Designing a nanobody against a glutaredoxin-like protein

A small protein offers little surface to hold, and that surface mixes nonpolar side chains with charges and exposed backbone. A binder must fit the nonpolar parts while replacing the hydrogen bonds that buried polar groups would otherwise make with water. Here the target is the uncharacterized glutaredoxin-like 8.6 kDa protein from the rubredoxin operon of Clostridium pasteurianum, and the binder is a 126-residue nanobody.

Target sequence: MIKIYSTPTCPWCKKTKEYLKSKNIDFVDVNVADDMKEREEMRSLSKQSGVPVINIDGNIIVGFNKAEIDKLIEK

Starting nanobody: QVQLVESGGGLVQAGGSLRLSCAASGRTSSIGAMGWYRQAPGKQRELVAAINDGGIINYGDFVKGRFTISRGNAKNTVYLQMNSLSVEDTAVYYCAAARFWFPGEPIYDVEDMDYWGQGTQVTVSS

The predicted pose of the binder on its target:
């Protein structure tokens, strides 16, 4: 399961979602701008407030790191 | 739900120093970044310095090493140490805070800030 914590104005959040869609990979997108529960979950998992935060089967990536994403989705 | 209060502004002679402080209150646990902007009469508001909870600090190009942003131990307060001041530094200085920041983006846009203080005047005389 892949979950992306994002905000509507986040350019790298958009790029991350476009990249995963281009690979035909399903993900759950959560908007943390107005959802305090999801925002606190994001901060608990990543220990910081930068977006996007991407959870790939329990592996946490902060920001759009294509190399790290590729490593995890190929497994 | 976050209030920001600036202090430390005032009148200073060219070449002098000032230290600005900004205290946050309210829902401060939601703050991911804090910083300083300034606006001179007839100019657009511009970034002076920002610091985020990922440990990244950014300065506006005009700062050129003269100013230093730092954060208090409780994370509710930021400071701006301003050295080697000149007449061109005369402006209203605003504290600002954002709930989020964007990894890989070195400059914070004004539109990314969620909360603003009322501003403190800094006037540099020749």
């Amino acid at each position: 399961m892949i979950k992306i914590y994002s905000t509507p104005t986040c350019p790298w959040c958009k790029k991350t979602k476009e990249y995963l869609k281009s690979k035909n990979i399903d993900f759950v997108d959560v908007n943390v701008a107005d959802d305090m529960k999801e925002r606190e979950e994001m901060r608990s998992l990543s220990k910081q407030s930068g977006v996007p935060v991407i959870n790939i089967d329990g592996n946490i990536i902060v920001g759009f790191n294509k190399a790290e994403i590729d490593k995890l989705i190929e497994k | 739900q976050v209030q920001l209060v600036e202090s430390g502004g005032g009148l200073v002679q060219a070449g002098g120093s000032l230290r600005l402080s900004c205290a946050a209150s309210g829902r401060t646990s939601s703050i991911g970044a804090m910083g300083w902007y300034r606006q001179a009469p007839g100019k657009q508001r511009e970034l002076v310095a920002a610091i985020n909870d990922g440990g990244i600090i950014n300065y506006g190009d005009f700062v050129k090493g003269r100013f230093t942003i730092s954060r208090g131990n409780a994370k509710n307060t930021v400071y701006l140490q301003m050295n080697s001041l000149s007449v061109e530094d005369t402006a209203v200085y605003y504290c600002a805070a954002a709930r989020f920041w964007f990894p890989g983006e070195p400059i914070y846009d004004v539109e990314d800030m969620d909360y603003w203080g009322q501003g403190t005047q800094v006037t540099v005389s020749s």

Every structure and binding outcome here is computed, and none comes from an experiment. Residues are numbered sequentially along each chain, without an antibody numbering scheme. All mutations are in the nanobody's binding loops, CDR1 to CDR3. Each variant is compared with the parent sequence, meaning the best design so far. The first parent is the starting nanobody, which has no reliable predicted position on the target.

1. Are S29E, F100Q and F102M together expected to increase affinity for the target? Prediction: No; a decrease is expected. CDR1 gains a negative charge and CDR3 loses two aromatic rings. Neither design can be placed reliably, so contacts cannot explain the result. The parent sequence stays.

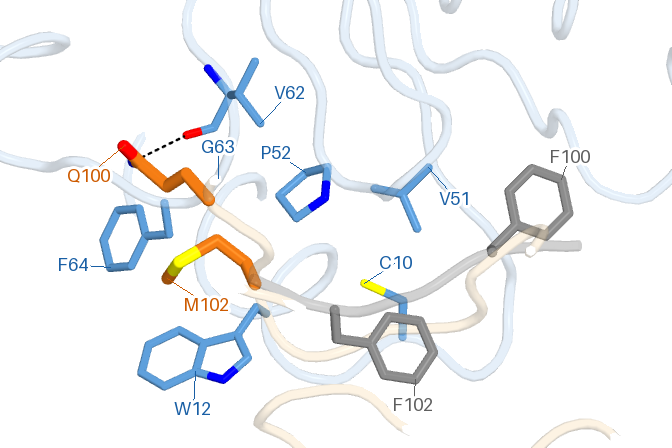
F102M and F100Q with target residues including C10, W12, V51 and V62, showing old side chains in gray, new ones in orange and the target's residues in blue. Only one of the repeated predictions is pictured each time, with dashes for its possible hydrogen bonds; the text counts only contacts that most of the models share.

2. Should we expect R27M with F102L to leave binding intact, or change it? Prediction: Change it, for the worse. CDR1 loses a positive charge, and a branched chain replaces a ring in CDR3. Again there is no dependable complex to interpret, and both mutations are dropped.

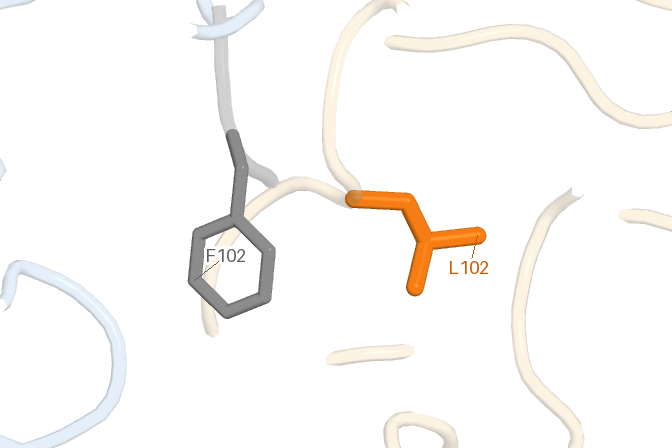
F102L, with the old binder laid onto the new pose.

3. Would P103A with I107K be a gain or a loss for binding? Prediction: A gain. The nanobody now takes a defined position. In CDR3, A103 forms a backbone-to-backbone hydrogen bond with target V51 and rests against target V62, while K107 makes no lasting contact. Proline lacks an amide hydrogen and restricts the backbone, so its removal plausibly lets the loop pair with the target, although neither mutation is tested alone. This variant becomes the parent sequence.

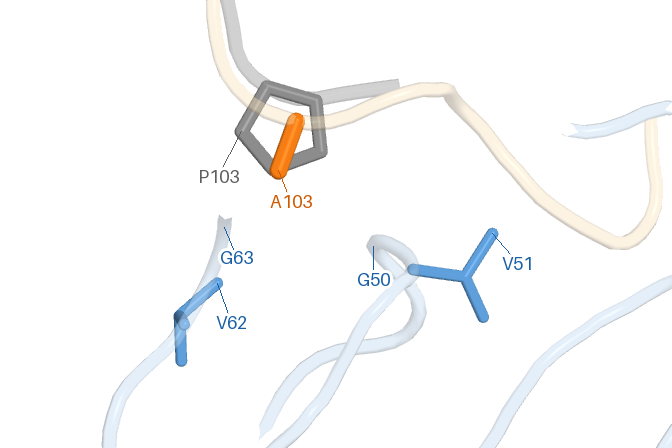
P103A with target G50, V51, V62 and G63.

4. Does G54H with F102V make this a weaker binder? Prediction: Yes, a weaker binder. In the parent, G54 in CDR2 has no stable contact, but F102 lies against target T9, C10, P11 and V51. The variant loses its defined position. Valine may be too short to cover that patch, though the histidine could also contribute. Neither mutation is kept.

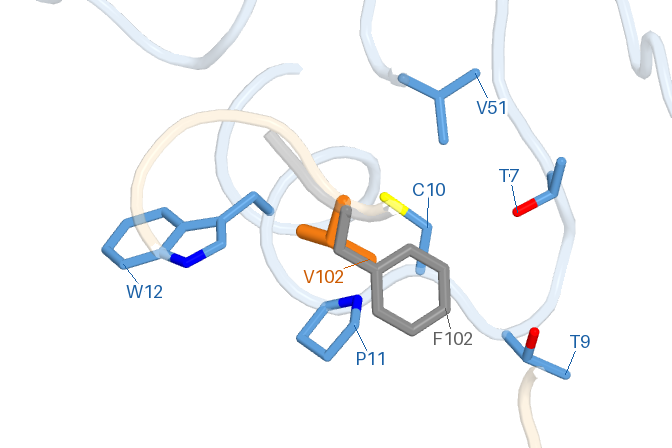
F102V with target T7, T9, C10, P11, W12 and V51.

5. Is the S29E, D53A, F100T variant likely to gain or lose affinity? Prediction: Likely to lose a great deal. In the parent, the S29 backbone hydrogen-bonds to target R43. D53 in CDR2 sits against target Q48 and S49 and hydrogen-bonds to both the side chain and backbone of S49. F100 covers target T7, V32, A33, R39, M42 and V51. Alanine cannot reproduce aspartate's bonds and threonine offers far less nonpolar surface, which may be why no reliable complex emerges. The parent sequence stands.

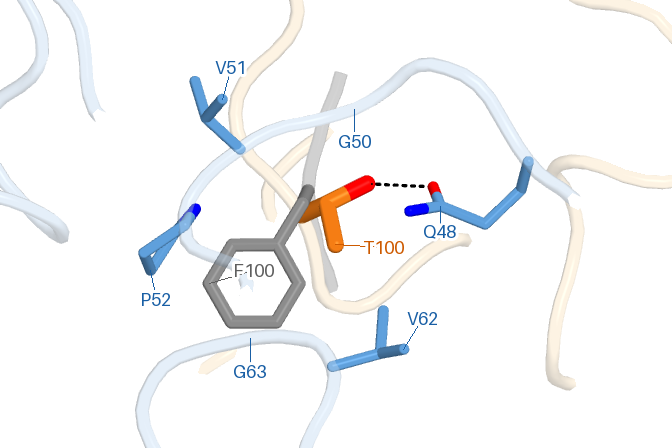
F100T with target residues including Q48, V51 and V62, with the old binder laid onto the new pose.

6. Does binding survive G54N, A103V and D112S intact? Prediction: Yes, and it improves. V103 keeps the backbone bond to target V51 and touches target G50, V51, V62 and G63, where alanine packs against V62 alone. N54 adds a contact with target Q48, and position 112 stays uninvolved. The broader packing plausibly outweighs a lost contact between binder F100 and target V51. All three mutations enter the parent sequence.

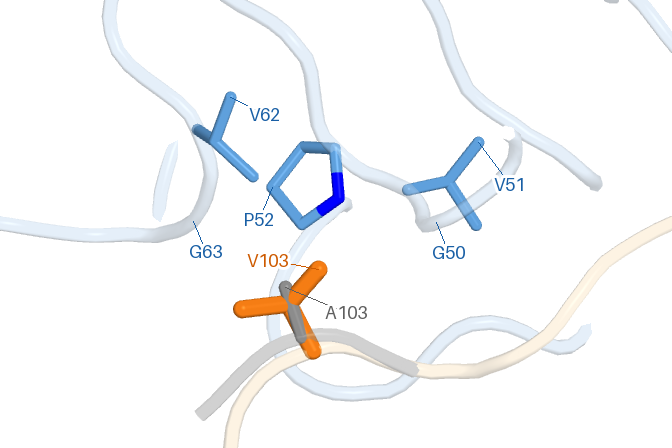
A103V with target G50, V51, P52, V62 and G63.

7. Are D53L, N54H and W101Q expected to increase affinity? Prediction: No; a large decrease is expected. The parent's W101 lies over target S49 and G50 and pairs its backbone with target V51, while its D53 and N54 engage target Q48. The variant cannot be placed with confidence. Losing both the broad indole ring and the aspartate's bonds to target S49 probably loosens the hold on this loop. The mutations are discarded.

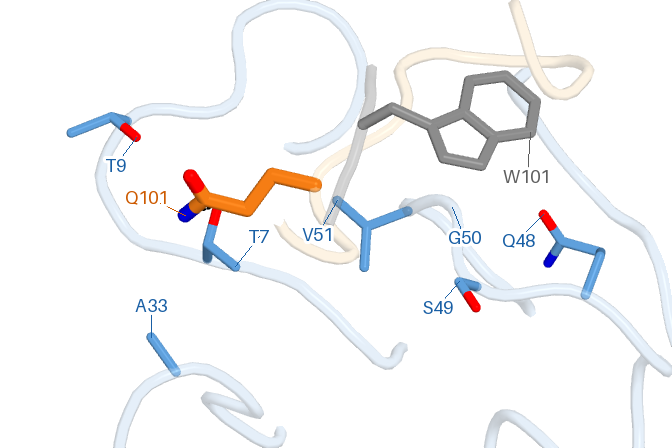
W101Q with target residues including Q48, S49, G50 and V51.

8. Should we expect R99D with V103T to leave binding intact, or change it? Prediction: Leave it about intact. Binder R99 sits near the like charge of target R39, whereas D99 forms a salt bridge with it. T103 keeps the backbone pairing and adds a hydrogen bond to the target V51 backbone, but loses contact with target V62. Binder D53 also gains a salt bridge to target R43, and W101 a backbone bond to target S49. The cost of stripping water from polar groups, along with lost packing, may cancel these additions. The parent sequence is unchanged.

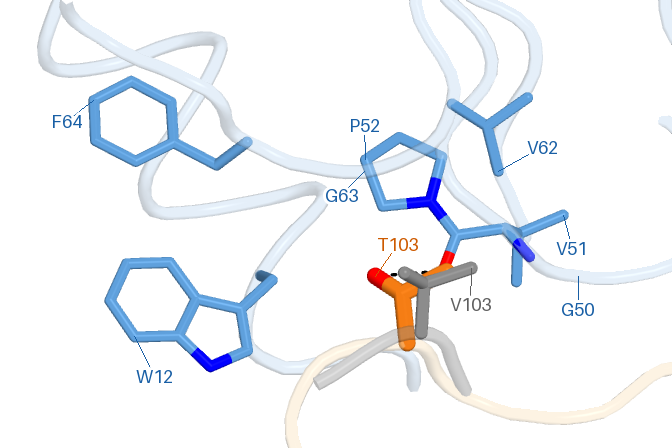
V103T with target residues including G50, V51, V62 and G63.

9. Would F100I with D109Y be a gain or a loss for binding? Prediction: A gain. I100 keeps target V32 and R39 and picks up V51, giving up T7, A33 and M42. Binder W101 gains a backbone bond to target S49, while binder S29 loses its bond to target R43. Position 109 has no persistent contact before or after. The smaller isoleucine may let CDR3 seat better, but an indirect effect of Y109 cannot be excluded. Both mutations are carried forward.

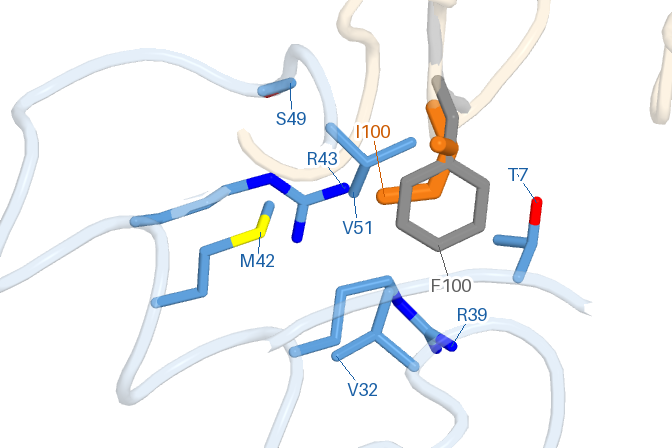
F100I with target residues including V32, R39, M42 and V51.

10. Do I100F, F102Y and V103A make this a weaker binder? Prediction: Yes, a much weaker one. F100 recovers its wider footprint and Y102 hydrogen-bonds to target T9, but packing at 103 shrinks to target V62 alone. Binder S29 and R99 gain hydrogen bonds, yet W101 loses its backbone bond to target S49 and binder R27 approaches the like charge of target R39. Poorer seating of CDR3 may outweigh the new bonds. The parent sequence stays.

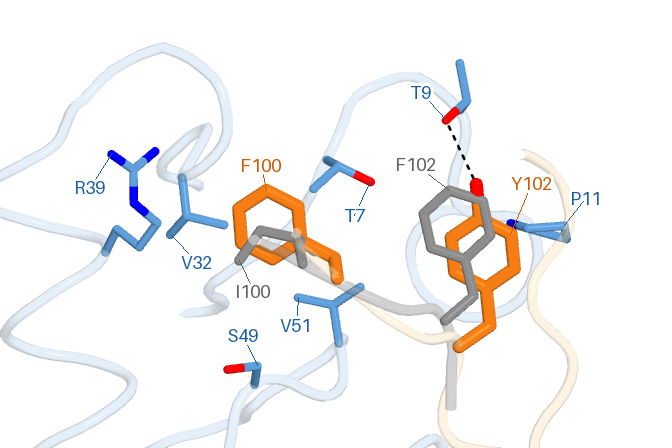
I100F and F102Y with target residues including T9, P11, V32 and R39.

11. Is the D53H, R99E, V103I variant likely to gain or lose affinity? Prediction: Likely to lose it, by a wide margin. E99 forms salt bridges with target R39 and R43, I103 retains valine's contacts, and binder G104 and E105 gain hydrogen bonds to target W12. However, H53 keeps none of aspartate's contacts with target Q48 and S49, and binder N54 also leaves Q48. The release of CDR2 seems the likeliest cause. None of the three is kept.

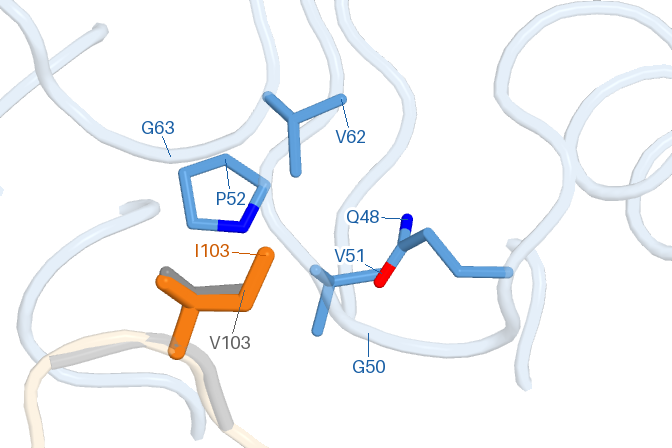
V103I with target residues including G50, V51, V62 and G63.

12. Does binding survive D53H, V103D and E105F intact? Prediction: No, it weakens sharply. The variant has no dependable placement. It removes the aspartate that bonds to target S49, puts a charge where valine meets target V51 and V62, and replaces the glutamate resting on target W12. Burying a carboxylate at 103 would probably be costly, but the effects cannot be separated. The parent sequence stands.

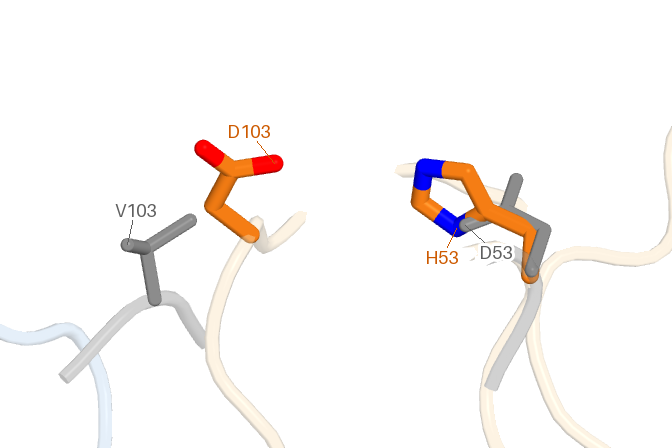
V103D and D53H, with the old binder laid onto the new pose.

13. Are D53Y, W101T and G104I expected to increase affinity? Prediction: No; a large decrease is expected. Two side chains that engage target S49 are replaced, and the complex is no longer well defined. Binder G104 only grazes target W12, but isoleucine there could also restrict the bend of CDR3. The mutations are dropped.

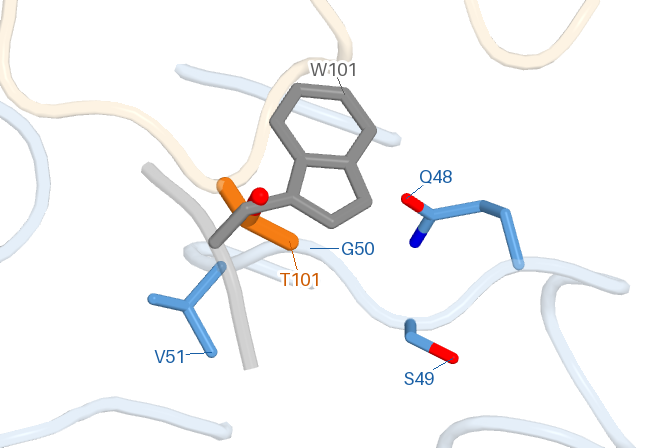
W101T with target Q48, S49, G50 and V51.

14. Should we expect W101Y with F102Y to leave binding intact, or change it? Prediction: Change it, for the worse. Y101 preserves tryptophan's contacts and adds hydrogen bonds to target Q48 and S49. Y102 trades packing on target T9 for a hydrogen bond and reaches target W12. Binder S29, D53 and R99 gain polar contacts, while V103 loses its packing against target V51. These contacts do not readily explain the decline, though burying two hydroxyl groups may carry a cost. Neither mutation is kept.

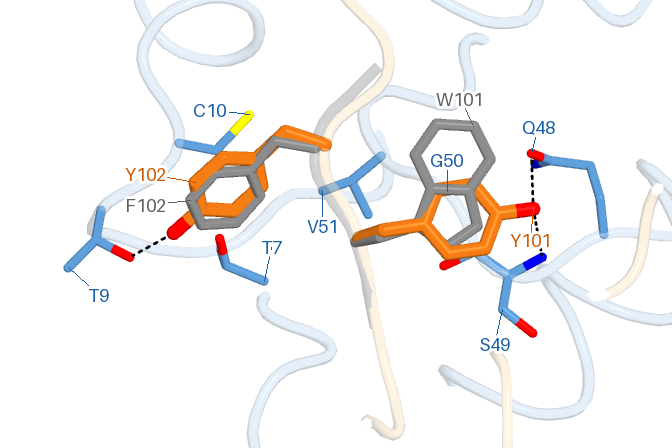
F102Y and W101Y with target residues including T9, C10, Q48 and S49.

The best design overall is variant 9, which differs from the start by G54N, F100I, P103V, I107K, D109Y and D112S. It is predicted to bind far better than the starting nanobody, with moderate confidence in the modelled interface.

Final nanobody: QVQLVESGGGLVQAGGSLRLSCAASGRTSSIGAMGWYRQAPGKQRELVAAINDNGIINYGDFVKGRFTISRGNAKNTVYLQMNSLSVEDTAVYYCAAARIWFVGEPKYYVESMDYWGQGTQVTVSS

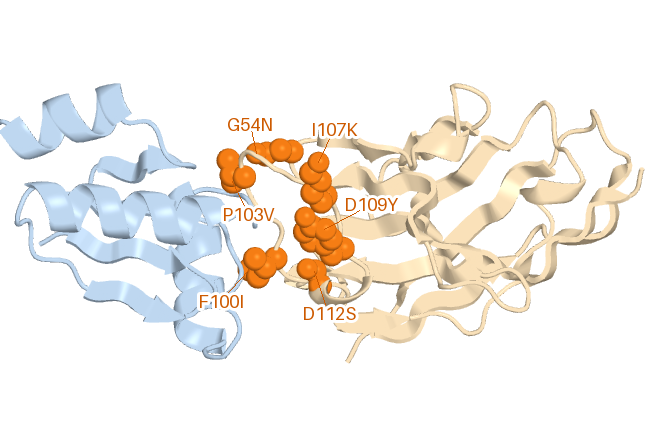
The final complex, with the target in pale blue, the binder in pale orange and side chains that differ from the start as orange spheres.

The predictions favor a CDR3 that pairs its backbone with target S49 and V51 through binder positions 101 and 103, surrounded by nonpolar side chains. Isoleucine at 100 meets target V32, R39 and V51, and tryptophan at 101 covers target S49 and G50. Phenylalanine at 102 lies on target T9 to P11, and valine at 103 reaches target V62 and G63. In CDR2, they favor aspartate at 53 as a hydrogen-bond acceptor for target S49, with asparagine at 54 beside target Q48.

The predictions argue against replacing D53, since every variant that does so fares far worse. They also disfavor proline or aspartate at 103, smaller residues at 101 or 102, and tyrosine at 102. Salt bridges from position 99 bring no net predicted gain in the combinations tried. Because every variant carries several mutations, these preferences remain inferences, but together they favor backbone pairing, close nonpolar fit and the D53 hydrogen bonds over simply adding polar contacts.